The target was ribonuclease VapC from Streptomycetaceae.

Target sequence: MIYLLDTNVVSEITTRPKPAPAVVAWARSVPSTGLYLSVITIAEIEAGIAATPDLVRRAVFERALESIRVDYSDRIAAVGEQEALAYLALHRKLKSTGTSIDPPDALIAATALANGWTLVSRNVKHLARTGALLLNPWEYEG

Starting nanobody, numbered sequentially along its chain: QVQLVESGGGLVQAGGSLRLSCAASGSISSKSIMGWYRQAPGKQRELVAAILDPGESAYADSVKGRFTLSRDNAKNTVYLQMNSLKPEDTAVYYCNVFRLIAYWGQGTQVTVSS

Predicted structure:
């Protein structure tokens, strides 16, 4: 089982000083080989770190992201041809139903769709219209 | 899986010193980022200090020059030497490891009396 973590989940388990216990327990229940990151999530986290005004926190988070890039180098999903095609198909579906999803979230959802992976997110209600397999780790009961 | 055990907290008079230890069990690289946070009553947990690389450490402005990090890779242990302690340093001190899934200890109480 492969789980694609959206940006909110990664931020929660990596950098939040008091992460939600359910989310941490869920993440620890999955083998590390089953946890995947989108290249879009990497970019969003990097942008958030660059905007962090506290220089000490910024330095720590920059090194944490670098460590994640190394450790997960084979589990960072690119946006290649199949993901781009899935994104355009998703865009047509959402337009036809009047659903609005921000492009980064839609690209991450399209990545999950293209690969048949489960998208892990807090925003499962918002993402339900994508047709992606969804899991909300804030509802994890152990 | 990593487990972290803090020790070395206690009650000390202002101007005194304490040395905190954080022993890690499990698989930990010598390049893993380890650090200390603290939480005073009614406040948010704040970063105190972190070891970024061998020989490179970052410190919050409030503790610079008074606190020193060191690491014993053979024992998988990080030490926080706290000198010139002030009542404002009173808090629960938490060790952590920065990975995709961060690991935290249970905390050790430091109380600095005036």
């Amino acid at each position: 089982m492969i789980y694609l973590l959206d940006t909110n989940v990664v931020s929660e388990i990596t950098t939040r000083p008091k992460p939600a216990p359910a989310v941490v327990a869920w993440a620890r229940s999955v083998p590390s080989t089953g946890l995947y990151l989108s290249v879009i999530t990497i970019a969003e986290i990097e942008a958030g770190i660059a905007a962090t005004p506290d220089l000490v926190r910024r330095a720590v988070f920059e090194r944490a992201l670098e460590s994640i890039r190394v450790d997960y180098s084979d589990r960072i999903a690119a946006v290649g041809e199949q993901e781009a095609l899935a994104y355009l198909a998703l865009h047509r579906k959402l337009k036809s139903t009047g659903t609005s999803i921000d492009p980064p979230d839609a690209l991450i959802a399209a990545t999950a769709l293209a690969n048949g992976w489960t998208l892990v997110s807090r925003n499962v209600k918002h993402l339900a219209r994508t047709g992606a397999l969804l899991l909300n780790p804030w509802e994890y009961e152990g | 899986q990593v487990q972290l055990v803090e020790s070395g907290g206690g009650l000390v008079q202002a101007g005194g010193s304490l040395r905190l230890s954080c022993a890690a069990s499990g698989s930990i690289s010598s390049k893993s980022i380890m650090g200390w946070y603290r939480q005073a009553p009614g406040k948010q947990r704040e970063l105190v200090a972190a070891i970024l690389d061998p020989g490179e450490s970052a410190y919050a402005d409030s503790v610079k020059g008074r606190f020193t990090l060191s690491r014993d890779n053979a024992k998988n242990t990080v030490y926080l030497q706290m000198n010139s302690l002030k009542p404002e340093d009173t808090a629960v001190y938490y060790c952590n490891v920065f990975r995709l899934i961060a690991y935290w200890g249970q905390g050790t109480q430091v109380t600095v009396s005036s």

The structures and binding effects described here, however plausible, were all computed rather than measured.

The first design made the replacement Leu100Gly in the binder's CDR3. Leu100 had rested against target Ile13 and Tyr72, with its backbone hydrogen-bonded to target Thr14. The replacement was expected to enhance affinity, and this design became the parent sequence. The Gly100 backbone bonded to target Asp71 and Tyr72 instead, while binder Phe98 shifted from target Val60 toward Ser67. Target Arg63 traded its salt bridge with binder Glu56 for bonds to the backbones of binder Lys31 and Leu52. Glycine's flexibility may have allowed this alternative fit.

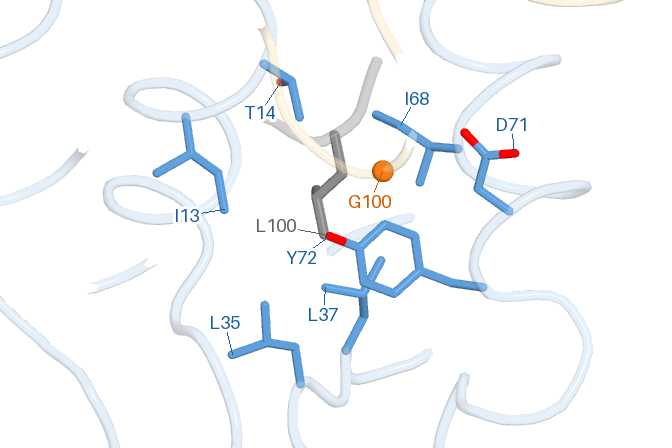
Leu100Gly is shown near target Ile13, Thr14, Asp71 and Tyr72, with the old residue gray, the new one orange and the target blue. Here and below, any dashes link polar atoms that lie close in one sampled model; the text counts only contacts that most of the models share.

Next, Phe98Ser removed the CDR3 ring that now lay against target Thr14, Ser67 and Ile68. This was expected to reduce affinity greatly, so the parent sequence stayed. No reliable binding geometry emerged, possibly because a small polar serine could not cover the surface that phenylalanine had buried.

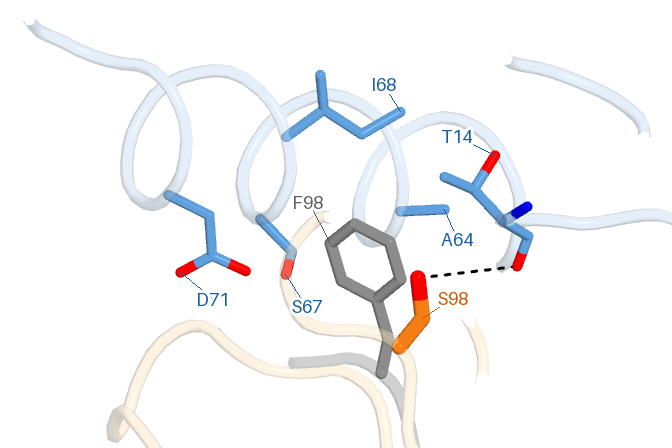
Phe98Ser is shown with target Thr14, Ser67 and Ile68.

Phe98Pro replaced the same ring, with the same target neighbors, by proline. A large reduction in affinity was expected, and phenylalanine was retained. The binder could not be placed with confidence. Proline lacks both an aromatic face and a backbone NH, so packing and loop shape may both have suffered.

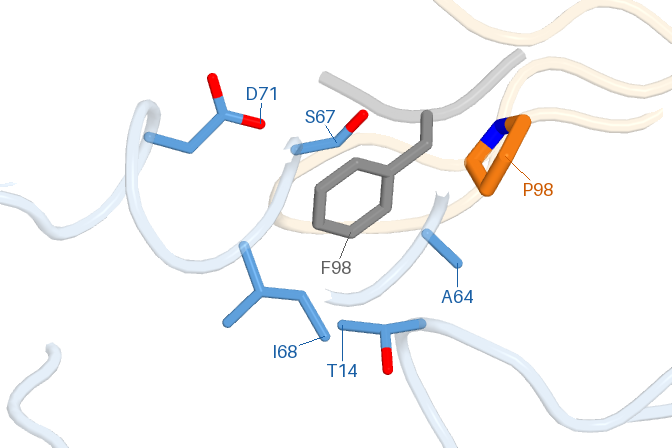
Phe98Pro appears beside target Thr14, Ser67 and Ile68.

Another design combined Ile33Glu, Leu52Met, Phe98Tyr and Arg99Lys. On the target, CDR1's Ile33 had touched Arg63 and Ala64, and CDR2's Leu52 had touched Ala59, Val60 and Arg63. Phe98 had its earlier partners, and Arg99 formed a salt bridge with target Asp71. The combination was expected to reduce affinity sharply and was dropped. Its interface was uncertain. A charge at a nonpolar packing position may have been costly, but no single replacement could be blamed.

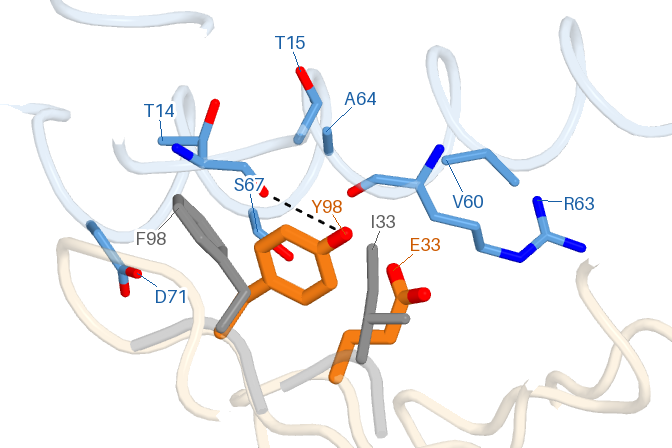
Phe98Tyr and Ile33Glu are drawn with target Thr14, Arg63, Ala64 and Ser67.

Ala102Thr altered a CDR3 residue that touched target Thr14 and shared a backbone hydrogen bond with target Ile13. Affinity was expected to stay about the same, and the parent sequence was kept. Threonine preserved both contacts and added a bond to the Thr14 backbone, while binder Phe98 reached target Asp71. The new bond may only have repaid the cost of taking a hydroxyl out of water.

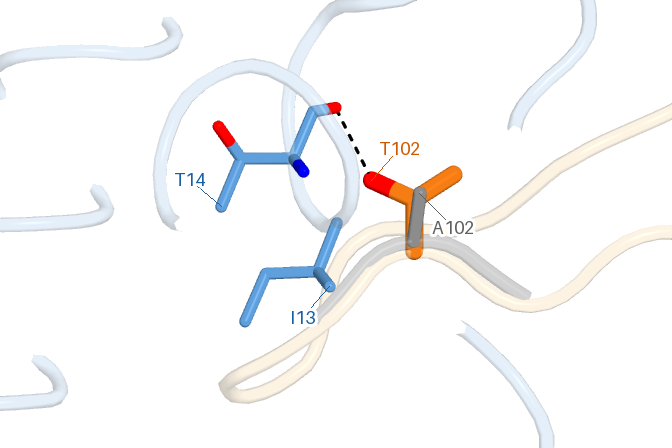
Ala102Thr is shown beside target Ile13 and Thr14.

Ile33Asp, Asp53Gly, Tyr59Trp and Phe98Tyr came together. Ile33 and Phe98 had packed as before, while in CDR2, Asp53 formed a salt bridge with target Arg63 and Tyr59 grazed target Val56. Expected affinity fell steeply, and none was kept. No dependable complex was obtained. The design shared an acidic residue 33 and Tyr98 with the previous combination, making both suspects without isolating either.

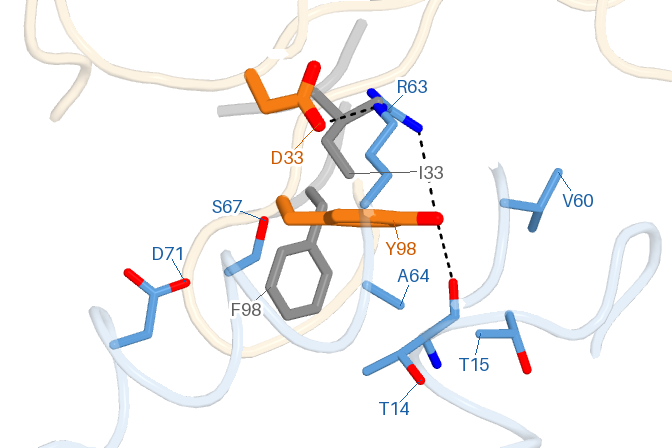
Phe98Tyr and Ile33Asp appear with target Thr14, Arg63, Ala64 and Ser67.

The next design carried Ser30Lys, Leu52Met, Asp53Ile and Tyr59Trp. Ser30 in CDR1 had no lasting target contact, whereas Leu52, Asp53 and Tyr59 lined the target helix from Val56 to Arg63. These replacements were expected to reduce affinity greatly and were discarded. The binding mode was unresolved, although reshaping two neighbors of target Arg63 might have spoiled the fit there.

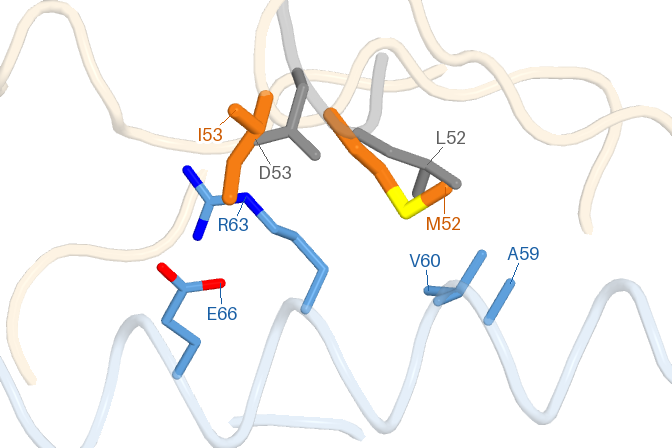
Leu52Met and Asp53Ile are overlaid on the earlier pose near target Ala59, Val60 and Arg63.

Asp53Asn alone neutralized the binder's salt-bridge partner for target Arg63. Essentially no change in affinity was expected, and the parent sequence stood. Asparagine still hydrogen-bonded to Arg63, suggesting that the negative charge was dispensable.

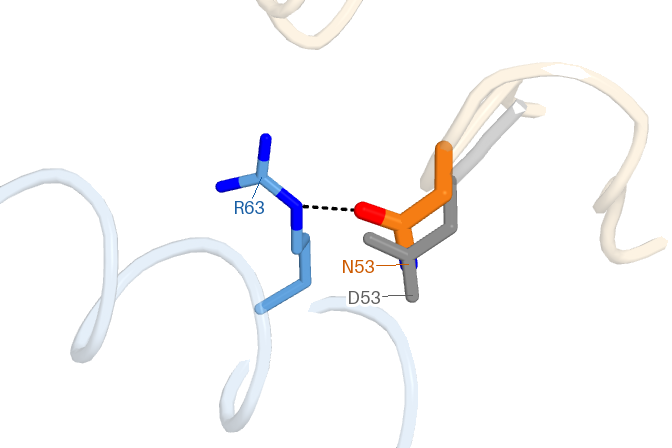
Asp53Asn is shown with target Arg63.

Asp53Phe, Tyr59Arg, Phe98Leu and Tyr103Pro followed. The old residues had met, respectively, target Arg63, the edge of Val56, the patch around Ser67, and Arg28. The set was expected to reduce affinity severely and was not adopted. With no trustworthy arrangement to inspect, the loss of two CDR3 aromatic rings remained just one possible cause.

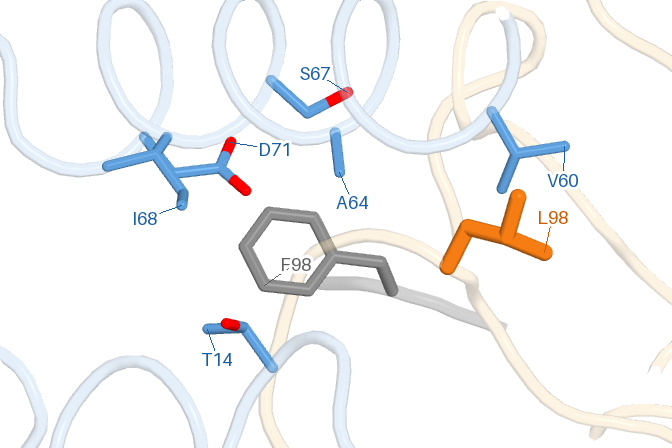
Phe98Leu is overlaid on the earlier pose beside target Thr14, Ser67 and Ile68.

Lys31Ser, Ser32Thr and Ile33Leu in CDR1 were joined by Ile101Thr in CDR3. All three CDR1 residues had contacted target Arg63, binder Ser32 only faintly, and Ile101 had leaned on target Ile13 and Ala27. A large drop in affinity was expected, leaving the parent sequence in place. The contacts could not be established, but the shape and nonpolar surface of either isoleucine may have mattered.

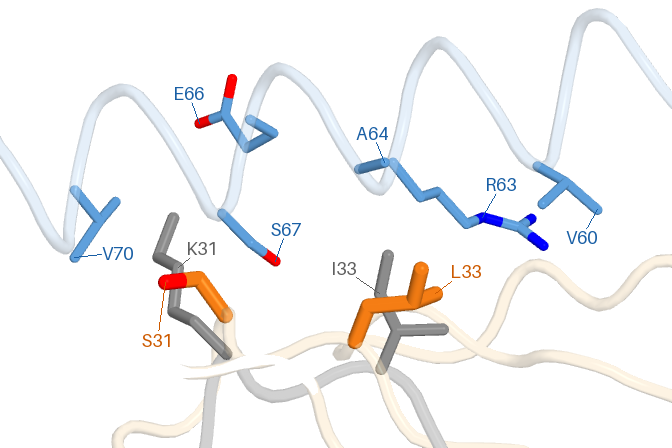
Ile33Leu and Lys31Ser are drawn near target Arg63, Ala64 and Ser67.

A further design brought together Ile33Pro, Ala58Leu, Phe98His and Gly100Leu. Ile33 and Phe98 had packed along the target helix, Ala58 in CDR2 had brushed target Val56, and Gly100 had bonded to target Asp71 and Tyr72. It was expected to reduce affinity greatly and was set aside. No convincing placement was found, perhaps because two hydrophobic contacts changed at once. Leucine's own effect at position 100 could not be separated.

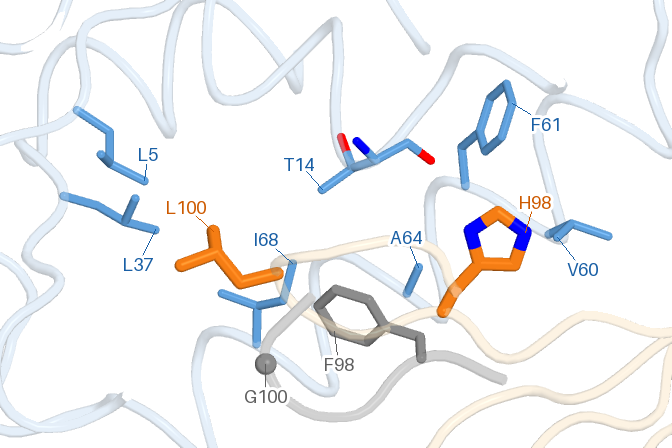
Gly100Leu and Phe98His appear among target Thr14, Leu37, Phe61 and Ile68.

Gly100Asp added a charged side chain where only backbone had engaged target Asp71 and Tyr72. It was expected to reduce affinity, so glycine stayed. Aspartate kept those bonds and also touched the target's Ser32. That contact may not have offset the lost flexibility or the cost of partly burying a charge.

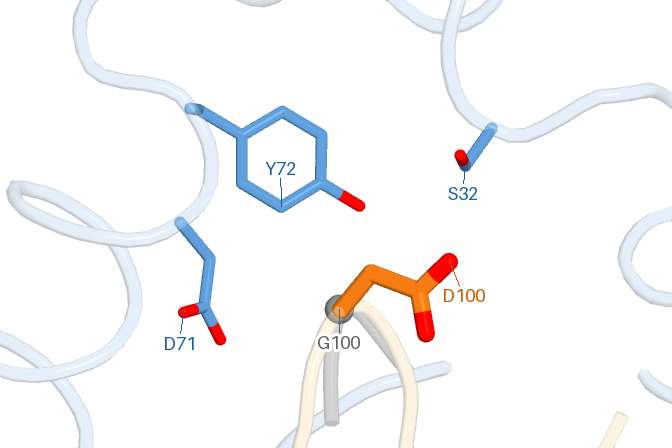
Gly100Asp is shown with target Ser32, Asp71 and Tyr72.

Ile28Val, Asp53Ser, Gly100Leu and Ala102Thr were then combined. Binder Ile28 in CDR1 had made no persistent contact. Asp53 had paired with target Arg63, Gly100 with target Asp71 and Tyr72, and Ala102 with target Ile13 and Thr14. This design was expected to enhance affinity greatly and became the parent sequence.

The restored Leu100 nestled among target Ile13, Leu35, Leu37, Ile68 and Tyr72 and regained its backbone bonds to Thr14. Thr102 added its bond to that target residue's backbone. Val28 still lacked a steady partner, and Ser53 scarcely reached target Arg63, which paired with binder Glu56 again and released the backbones of binder Lys31 and Leu52. In the framework, Leu47 gained packing against target Val56 and Arg57, while Arg45 left target Lys18. Burying leucine beside a hydrogen-bonded loop plausibly helped. Yet glycine had earlier outperformed leucine, and Ala102Thr alone had been neutral, so the credit belonged to the combination.

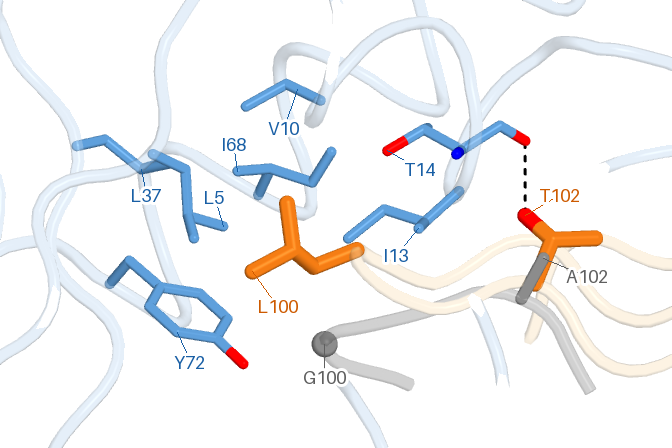
Gly100Leu and Ala102Thr are shown with target Ile13, Thr14, Leu37, Ile68 and Tyr72.

Tyr59Glu, Phe98Trp, Ile101Ala and Tyr103Arg came next. Tyr59 had skimmed target Val56, and Phe98 now sat on target Val60, Phe61 and Ala64. Ile101 touched target Ala27 and Arg28, with Tyr103 also against Arg28. Affinity was expected to fall sharply, and the design was dropped. Its geometry was indeterminate. Crowding at 98, lost packing at 101 and repulsion between binder Arg103 and target Arg28 were all possible causes.

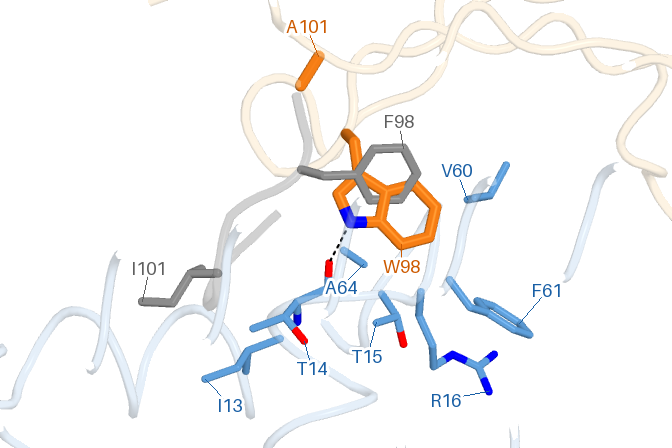
Phe98Trp and Ile101Ala appear with target Ile13, Val60, Phe61 and Ala64.

Ala58Val enlarged a CDR2 side chain that had only just reached target Val56. The replacement was expected to enhance affinity and entered the parent sequence. Val58 packed against that valine, its extra methyl groups probably filling a small gap between nonpolar surfaces.

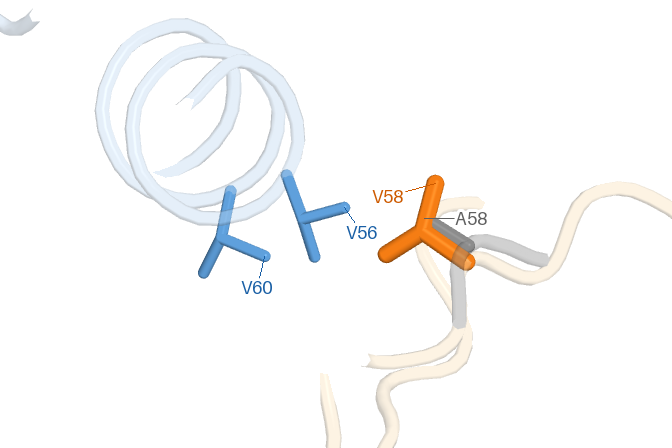
Ala58Val is drawn beside target Val56 and Val60.

Thr102Ser removed a methyl group from the residue bonded to target Ile13 and Thr14. A large reduction in affinity was expected, so threonine remained. Serine made the same local contacts. Elsewhere, binder Tyr37 lost its packing on target Pro17, and target Ala64 exchanged binder Phe98 for Ile33. Threonine's branching may have steadied this arrangement, but alanine had matched it in the Gly100 background, and the contacts did not explain so large an effect.

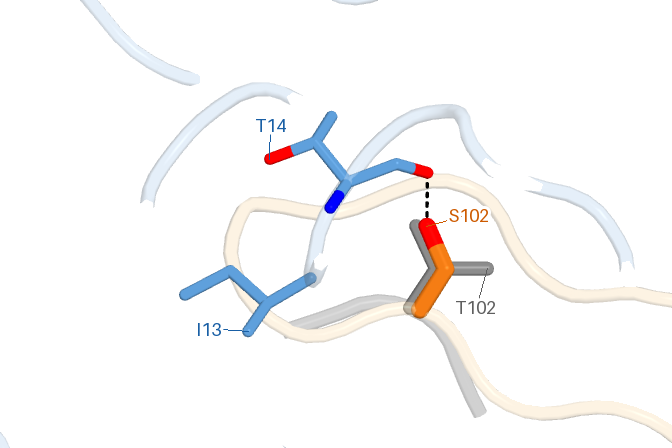
Thr102Ser is shown next to target Ile13 and Thr14.

Ala50Asp, Phe98Ser, Ile101Ser and Thr102Asn were made together. Ala50 in CDR2 had lightly touched target Val60, Phe98 had covered target Val60, Phe61 and Ala64, Ile101 had met target Ala27 and Arg28, and Thr102 had held target Ile13 and Thr14. The design was expected to reduce affinity greatly and was not kept. No credible complex resulted, plausibly because polar groups replaced so much nonpolar surface.

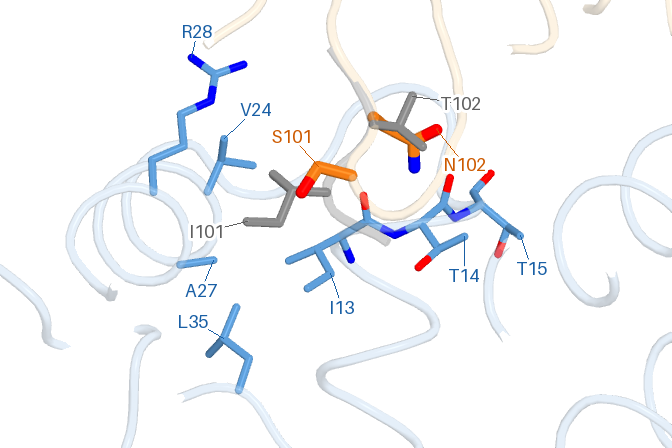
Thr102Asn and Ile101Ser are overlaid on the earlier pose near target Ile13, Thr14, Ala27 and Arg28.

The best design overall carried Ile28Val, Asp53Ser, Ala58Val and Ala102Thr, with the original Leu100 restored. Its interface was predicted confidently, and it was expected to have greatly enhanced affinity relative to the starting nanobody.

Final sequence: QVQLVESGGGLVQAGGSLRLSCAASGSVSSKSIMGWYRQAPGKQRELVAAILSPGESVYADSVKGRFTLSRDNAKNTVYLQMNSLKPEDTAVYYCNVFRLITYWGQGTQVTVSS

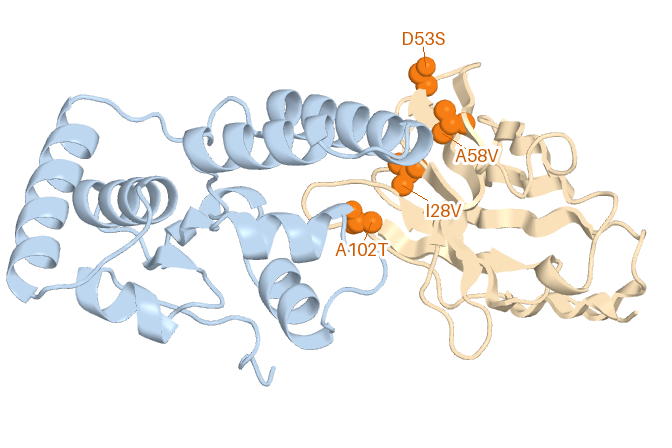
The final complex is shown with the target pale blue, the binder pale orange and the side chains that differ from the start as orange spheres.

Overall, the predictions favored a hydrophobic CDR3 secured by hydrogen bonds. Phe98 covered target Val60, Phe61 and Ala64, and Leu100 sat among target Val10, Ile13, Ile68 and Tyr72. Thr102 bonded to the target backbone at Ile13 and Thr14, while Ile101 and Tyr103 offered nonpolar bulk to target Arg28. Along the target helix from Val56 to Arg63, the preferred binder side chains were aliphatic ones, Ile33, Leu47, Leu52 and Val58, with Glu56 supplying a salt bridge and no charge needed at 53. Framework Tyr37, Arg45 and Trp104 surrounded target Pro17, although these were never varied.

The predictions disfavored serine or proline at binder position 98, aspartate at 100 and serine at 102. Every design that replaced Ile33, Leu52, Ile101 or Tyr103 also fared much worse, but always alongside other replacements, so the case for keeping those was less direct than the case for keeping Phe98.